# Side-chain requirements of a minibinder against a bacterial DUF433 protein

The site on this bacterial DUF433 domain-containing protein poses a mixed chemical problem. Its largely helical surface places aliphatic and aromatic side chains beside several acidic ones, so a binder must cover nonpolar surface without leaving carboxylates cut off from water or a polar partner. All structures and effects described here are predicted, and none rests on a binding measurement.

Target sequence: MAILDWSQCPAVESVPGRLGGAWVFRNTRMPVSAVFENLEAGASIEEIIEQFDITREQINAVLEFAARSLDPAHATKSSVDAHSV

Starting binder sequence: PSRAERRRELAELIAEILFRIYRRYNARYSGDPLSAEEAYEAFREALSHVDGDGARGLMEEVREIFFERVRRQ

Predicted structure:
Amino acid sequence: MAILDWSQCPAVESVPGRLGGAWVFRNTRMPVSAVFENLEAGASIEEIIEQFDITREQINAVLEFAARSLDPAHATKSSVDAHSV
Amino acid sequence: PSRAERRRELAELIAEILFRIYRRYNARYSGDPLSAEEAYEAFREALSHVDGDGARGLMEEVREIFFERVRRQ
């Protein structure tokens, strides 16, 4: 299992001194947790996009990045590609 | 579509993403595959760093759908 560095996710950032360093969608003040709380409550992605300053692509990027923690090709592909060149 | 149907469709999308990467991992490391539980727990832990655990019900639906897909493969 690979150790994820969330600073490598293009859709999010953590800014020291803002919201206690909570992860927000990049270039916004919208906490990632707030978006997921709204999804939990049954809001659609379309409603969230309209109500918040984020995009569907940013939400998908968070999900894809989290799932890549399983992907040995994410870590192994870089290692294998370097050795096989 | 109702709110419940929208939430289920989202859970299916997330489970599809997880299942795709899970299958790619197990195809590559077929001699020591991840269990569905290991894959979901790794995904859940990674996401927990950013989601504040704010979508527990949604993620439980994701888990159920993902496990069902693993059983059917």
């Amino acid at each position: 299992m690979a150790i994820l560095d969330w600073s490598q996710c293009p859709a999010v950032e953590s800014v020291p001194g803002r919201l206690g360093g909570a992860w927000v969608f990049r270039n916004t003040r919208m906490p990632v947790s707030a978006v997921f709380e709204n999804l939990e409550a049954g809001a659609s992605i379309e409603e969230i996009i309209e109500q918040f300053d984020i995009t569907r692509e940013q939400i998908n990027a968070v999900l894809e990045f989290a799932a890549r923690s399983l992907d040995p090709a994410h870590a192994t592909k870089s290692s294998v590609d370097a050795h096989s060149v | 579509p109702s709110r419940a149907e929208r939430r289920r469709e989202l859970a299916e999308l997330i489970a599809e993403i997880l299942f795709r990467i899970y299958r790619r991992y197990n195809a590559r490391y077929s001699g020591d595959p991840l269990s569905a539980e290991e894959a979901y727990e790794a995904f859940r832990e990674a996401l927990s760093h950013v989601d504040g655990d704010g979508a527990r019900g949604l993620m439980e639906e994701v888990r159920e759908i993902f496990f069902e897909r693993v059983r059917r493969q």

The binder has 73 residues and three helices. Helix 1 runs from target G42 and I45 past L63 to L70, helix 2 lies against target W6, F36 and A66, and the start of helix 3 meets target E40. Every swap is in the binder, and each mutant is compared with its parent, the best design up to that point.

## Helix 2 and its flanks

Per the model, L47M probably leaves recognition of the target intact. In the parent, L47 of helix 2 rests against target F36 and A66. The longer, more flexible methionine keeps both and reaches target L63, while binder L34 picks up target M1. Either nonpolar side chain appears to suit the position, but the added contacts bring no advantage and leucine stays.

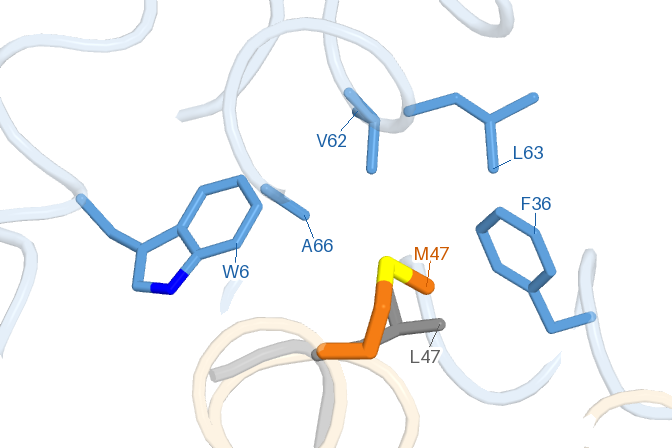
L47M beside target F36, L63 and A66, with the old side chain in gray, the new one in orange and target residues in blue. Here and below, any dashes link polar atoms that lie close in one sampled model; the text counts only contacts that most of the models share.

G52Y leaves the design a far weaker binder in the prediction. G52, in the loop after helix 2, only grazes target S33, and the mutant cannot be placed reliably on the target. So slight a contact does not explain the loss. The loop may need a backbone shape that favors glycine, or may lack room for a ring. The swap is dropped.

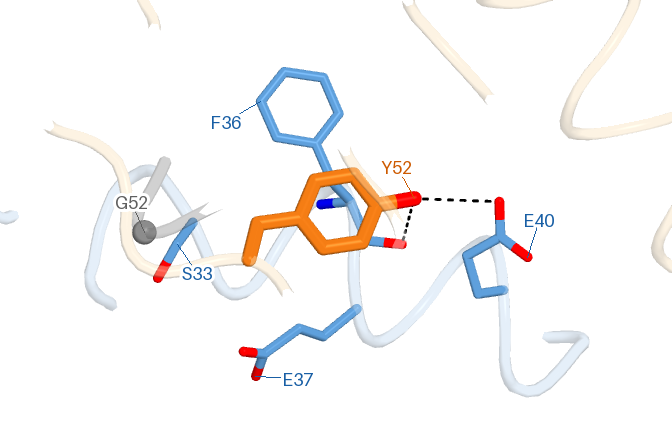
G52Y near target S33, F36, E37 and E40.

The R28Y/D51N mutant's predicted engagement with the target likely remains steady. Position 28, at the end of helix 1, makes no lasting contact as either arginine or tyrosine. At loop position 51, asparagine lies against target F36 just as aspartate does, which suggests that the negative charge is dispensable. Neither swap is carried forward.

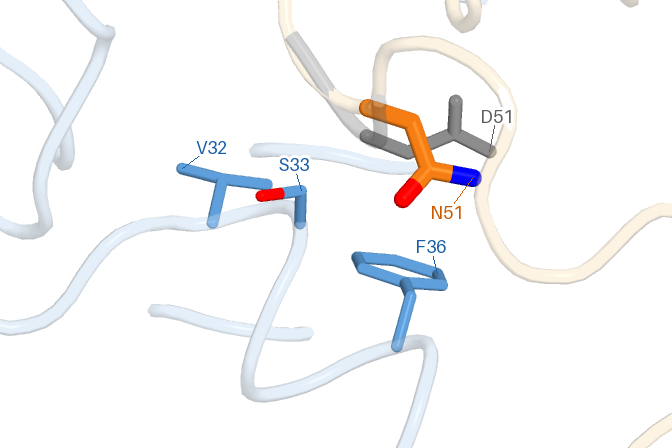
D51N with target V32, S33 and F36.

The modelled grip of the G54Y mutant on the target loosens sharply. The parent's loop residue G54 brushes target F36, E37 and E40, whereas the mutant has no dependable bound arrangement. Having no side chain plausibly lets the loop approach this target helix more closely than tyrosine would allow. Glycine is retained.

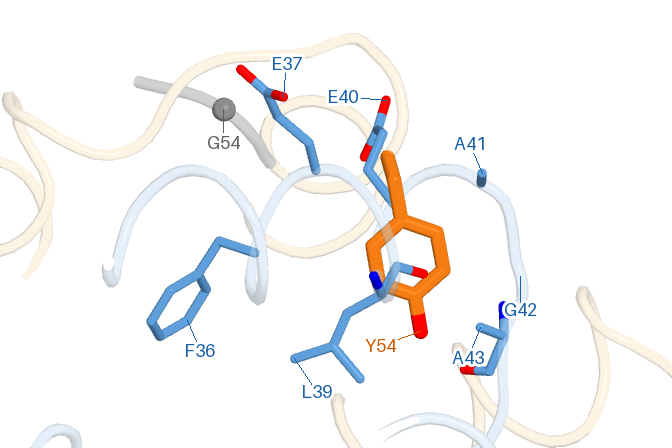
G54Y laid onto the parent's pose, with target F36, E37, E40 and their neighbors.

## The central patch and its borders

Per the model, R20Y probably impairs recognition of the target severely. R20 of helix 1 forms a salt bridge with target E64, and with tyrosine the binder's placement becomes uncertain. A neutral ring cannot replace that charge pairing, a likely cause of the loss, although its shape may also fit poorly. The parent is unchanged.

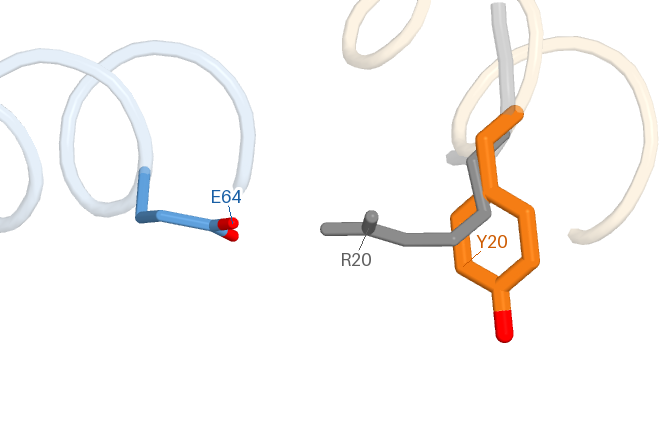
R20Y laid onto the parent's pose, beside target E64.

L18Y/A55L is predicted to make the design a much weaker binder. In the parent, L18 of helix 1 touches target L70, and loop residue A55 touches target F36. The mutant yields no trustworthy complex. Both swaps add bulk at existing nonpolar contacts, so crowding is a reasonable inference, but their effects cannot be separated. Both are discarded.

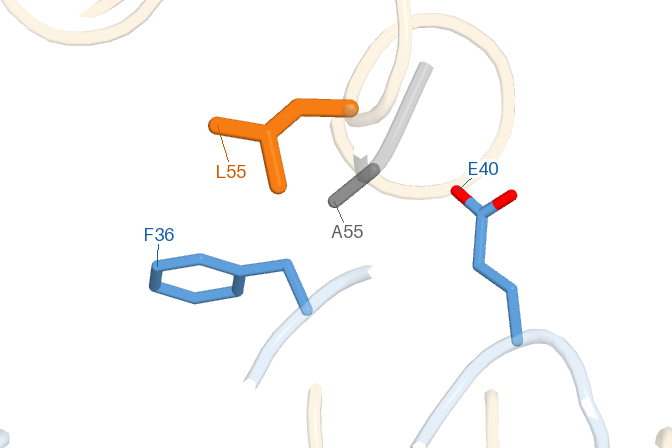
A55L with target F36 and E40.

The F43M/G54N mutant's computed engagement with the target likely fades, and by a wide margin. F43 of helix 2 covers target A66 and A67, whose small side chains leave room for a flat ring, while G54 skims the target near E37. No reliable contacts can be assigned to either replacement. Loss of the ring, loss of the glycine (as in G54Y) or both could be responsible, and the parent stands.

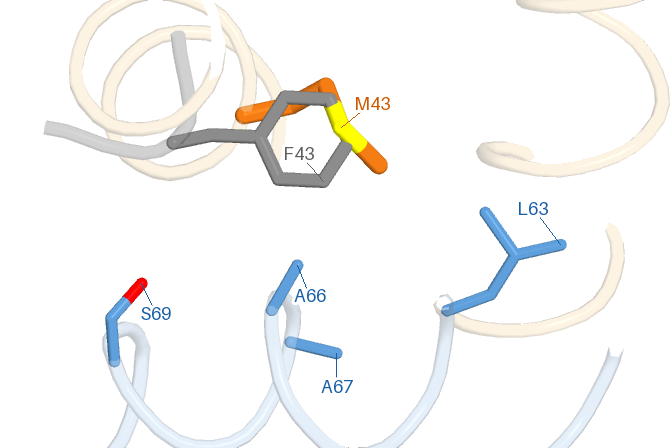
F43M among target L63, A66, A67 and S69.

The predicted grip of the I14V mutant on the target loosens. I14 of helix 1 leans on target L63, and the valine mutant has no well-defined position on the target. Valine keeps the branched shape but is one carbon shorter, so the contact seems to depend on the reach of isoleucine, which is kept.

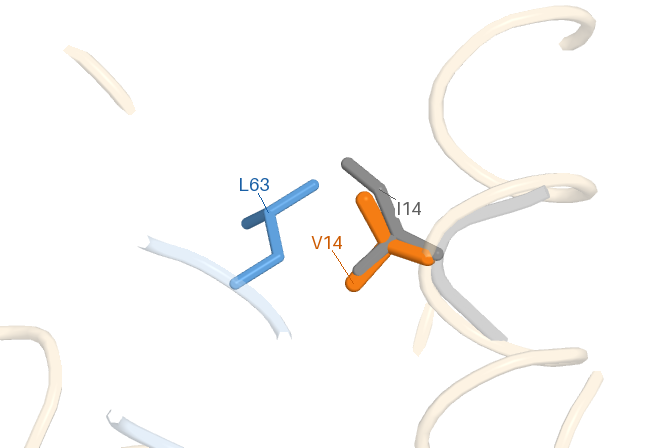
I14V opposite target L63.

## The outer edges of the site

Per the model, Y25R probably enhances recognition of the target greatly. Y25, late in helix 1, lies against target L70 and P72. Arginine preserves both contacts and adds a hydrogen bond to the backbone of target L70. Carbonyls near the end of a helix often lack partners, and target D71 is adjacent, so a long, positively charged donor plausibly suits this spot. The gain comes even though binder R6, I17 and I21 lose contact with target S44, E64 and L70, respectively. This mutant becomes the parent.

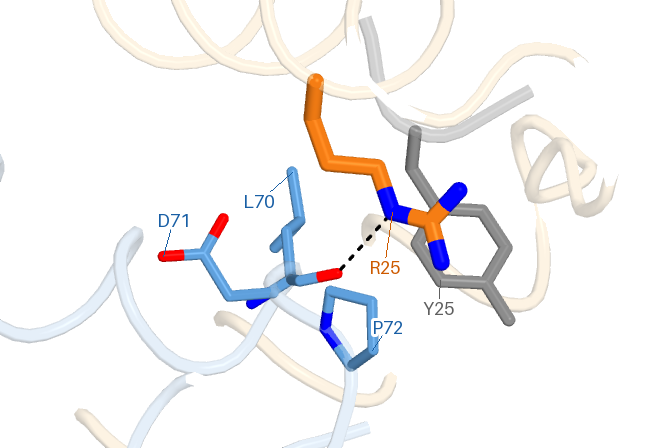
Y25R with target L70, D71 and P72.

A39L/G57Y leaves the design a far weaker binder, as modelled. In the parent, A39 of helix 2 sits against target L70, and the backbone of G57, at the start of helix 3, hydrogen-bonds to target E40. The mutant finds no convincing placement. Either larger side chain might hold the binder away from the surface, though neither is tested alone. The Y25R parent is retained.

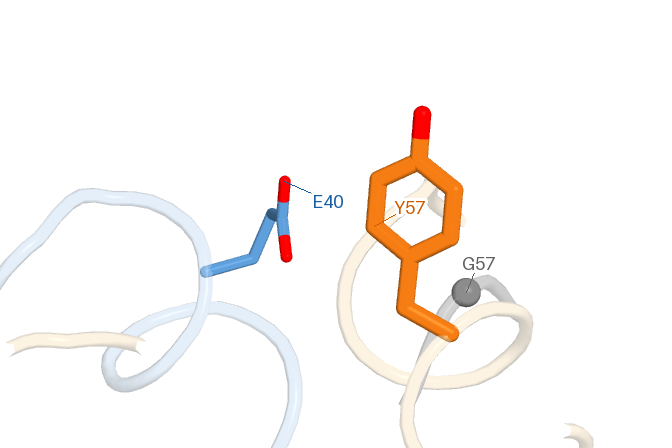
G57Y next to target E40.

The R3I mutant's modelled engagement with the target likely holds steady. R3, at the beginning of helix 1, touches target A41 and G42 and hydrogen-bonds to the A41 backbone. Isoleucine keeps only the contact with target G42. This peripheral hydrogen bond appears to be worth little, perhaps because water readily replaces it. The swap is not adopted.

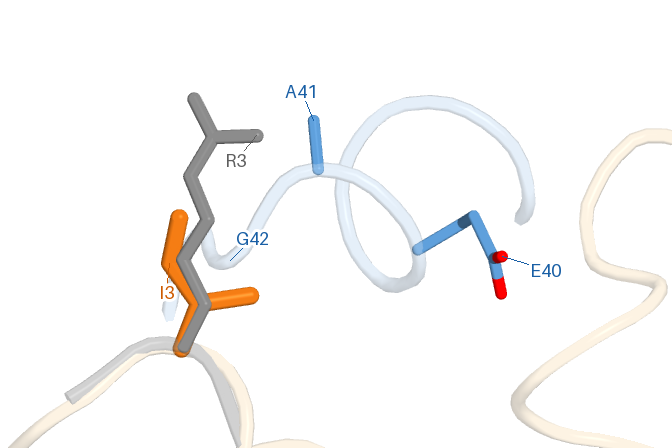
R3I near target E40, A41 and G42.

The grip of the L58Y mutant on the target is expected to loosen. L58 of helix 3 uses its backbone to hydrogen-bond to target E40. Tyrosine lies against target L39 and E40, but the bond is gone. The ring may shift the start of the helix, where free backbone amides are natural partners for a carboxylate. Leucine stays.

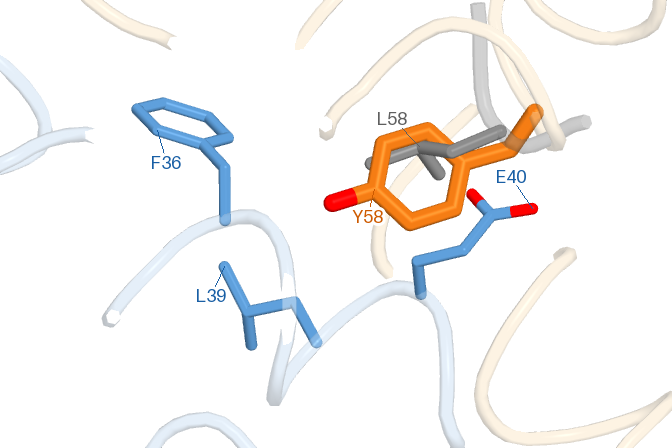
L58Y with target F36, L39 and E40.

## Along helix 1 and into the next loop

Per the model, I21A probably enhances recognition of the target. In the current parent, I21 of helix 1 presses on target E64 and A67, while alanine only skims target A67 and L70. Elsewhere, binder L47 gains target L63, and binder R6 loses a salt bridge with target E47. Less bulk may let the helices settle more favorably, although the contacts do not establish this. I21A joins Y25R in the parent.

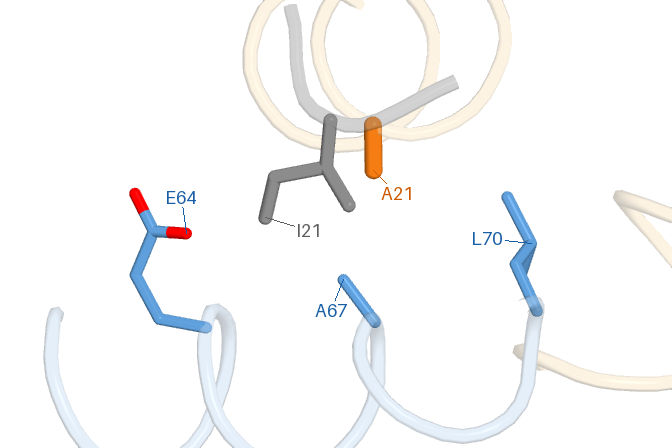
I21A facing target E64, A67 and L70.

L10A leaves the design an about equally good binder in the prediction. L10 of helix 1 spans target L39 and I45, and alanine reaches only L39. Binder L58 now also meets target L39, while binder L47 lets go of target L63. A large nonpolar side chain seems unnecessary at position 10, but the swap offers no gain and is set aside.

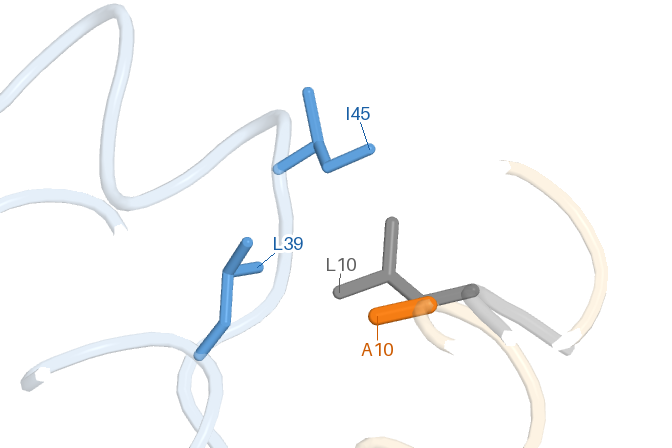
L10A beside target L39 and I45.

The L10S/D51V mutant's predicted engagement with the target likely intensifies. Serine trades the packing of leucine for a faint touch on target L39, A43 and I45. Valine keeps the loop's contact with target F36, and a nonpolar group may suit that ring better than a carboxylate does. Binder R6 regains its salt bridge with target E47, and target D71 acquires a salt bridge from binder R28 and a hydrogen bond from binder Y29. Binder A42 stops packing against target S69, and binder V50 loses its backbone hydrogen bond with target S33. Neither swap is tested alone, so the gain belongs to the pair, and both pass into the parent.

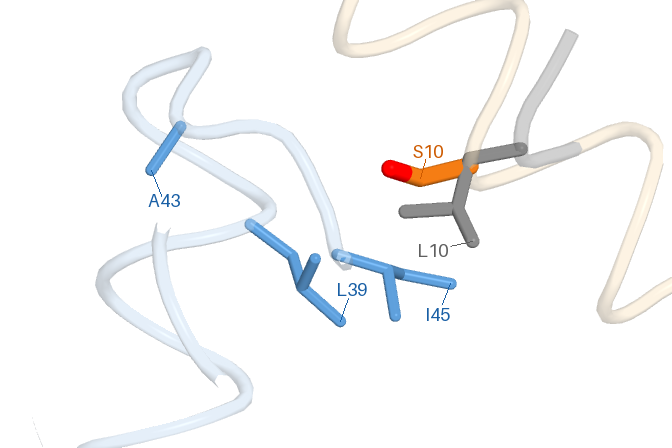
L10S with target L39, A43 and I45.

The computed grip of the Y29K mutant on the target neither tightens nor loosens appreciably. Y29, in the loop after helix 1, hydrogen-bonds to target D71 and rests on target P72, whereas lysine makes no persistent contact. The lost contacts do not account for the even result, and may simply contribute little at this edge. Tyrosine is kept.

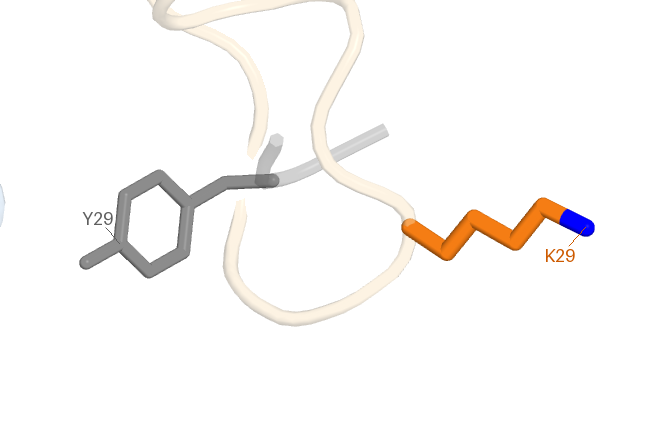
Y29K, with the parent binder laid onto the mutant's pose and no target residue close enough to be drawn.

## The assembled interface

The best design of the series is L10S/I21A/Y25R/D51V. It is predicted to bind far better than the starting design, and its interface is modelled with confidence.

Final binder sequence: PSRAERRRESAELIAEILFRAYRRRNARYSGDPLSAEEAYEAFREALSHVVGDGARGLMEEVREIFFERVRRQ

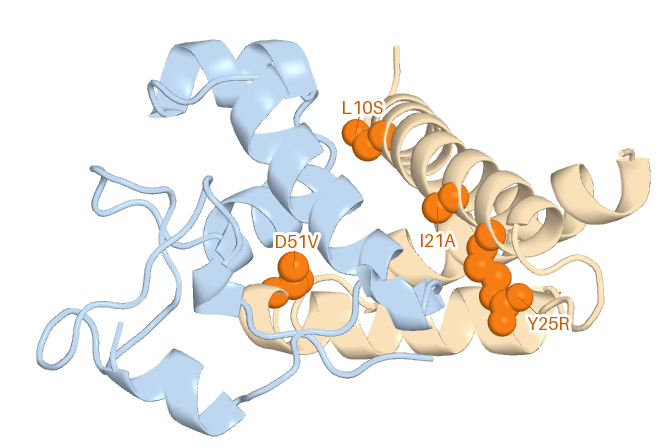
The whole final complex, with the target in pale blue, the binder in pale orange and side chains that differ from the start as orange spheres.

The predictions favor a nonpolar center, with binder I14, I17, F43 and L47 covering the patch around target L63 and A66, L18 meeting target L70, and V50 meeting target W6, W23 and V32. Position 14 prefers isoleucine to valine, while position 47 accepts leucine or methionine. Filling more space is not always useful: alanine outperforms isoleucine at 21, and serine at 10 is favored together with valine at 51.

Around that center, they favor positive charges and hydrogen-bond donors. The clearest case is arginine at 25, which reaches the backbone of target L70. Binder R6, R7 and R28 pair with target E47, E40 and D71, respectively, and the backbone at 57 and 58 also holds target E40. Arginine is strongly preferred to tyrosine at 20, although its salt bridge is not among the final design's contacts. Positions 3 and 29 are more forgiving.

The predictions argue against tyrosine at 52, 54 and 58, where the binder turns past target F36 and E40, and favor keeping both loop glycines. Extra bulk at 18, 39, 55 and 57 and removal of the F43 ring also look risky, though that evidence comes only from paired swaps.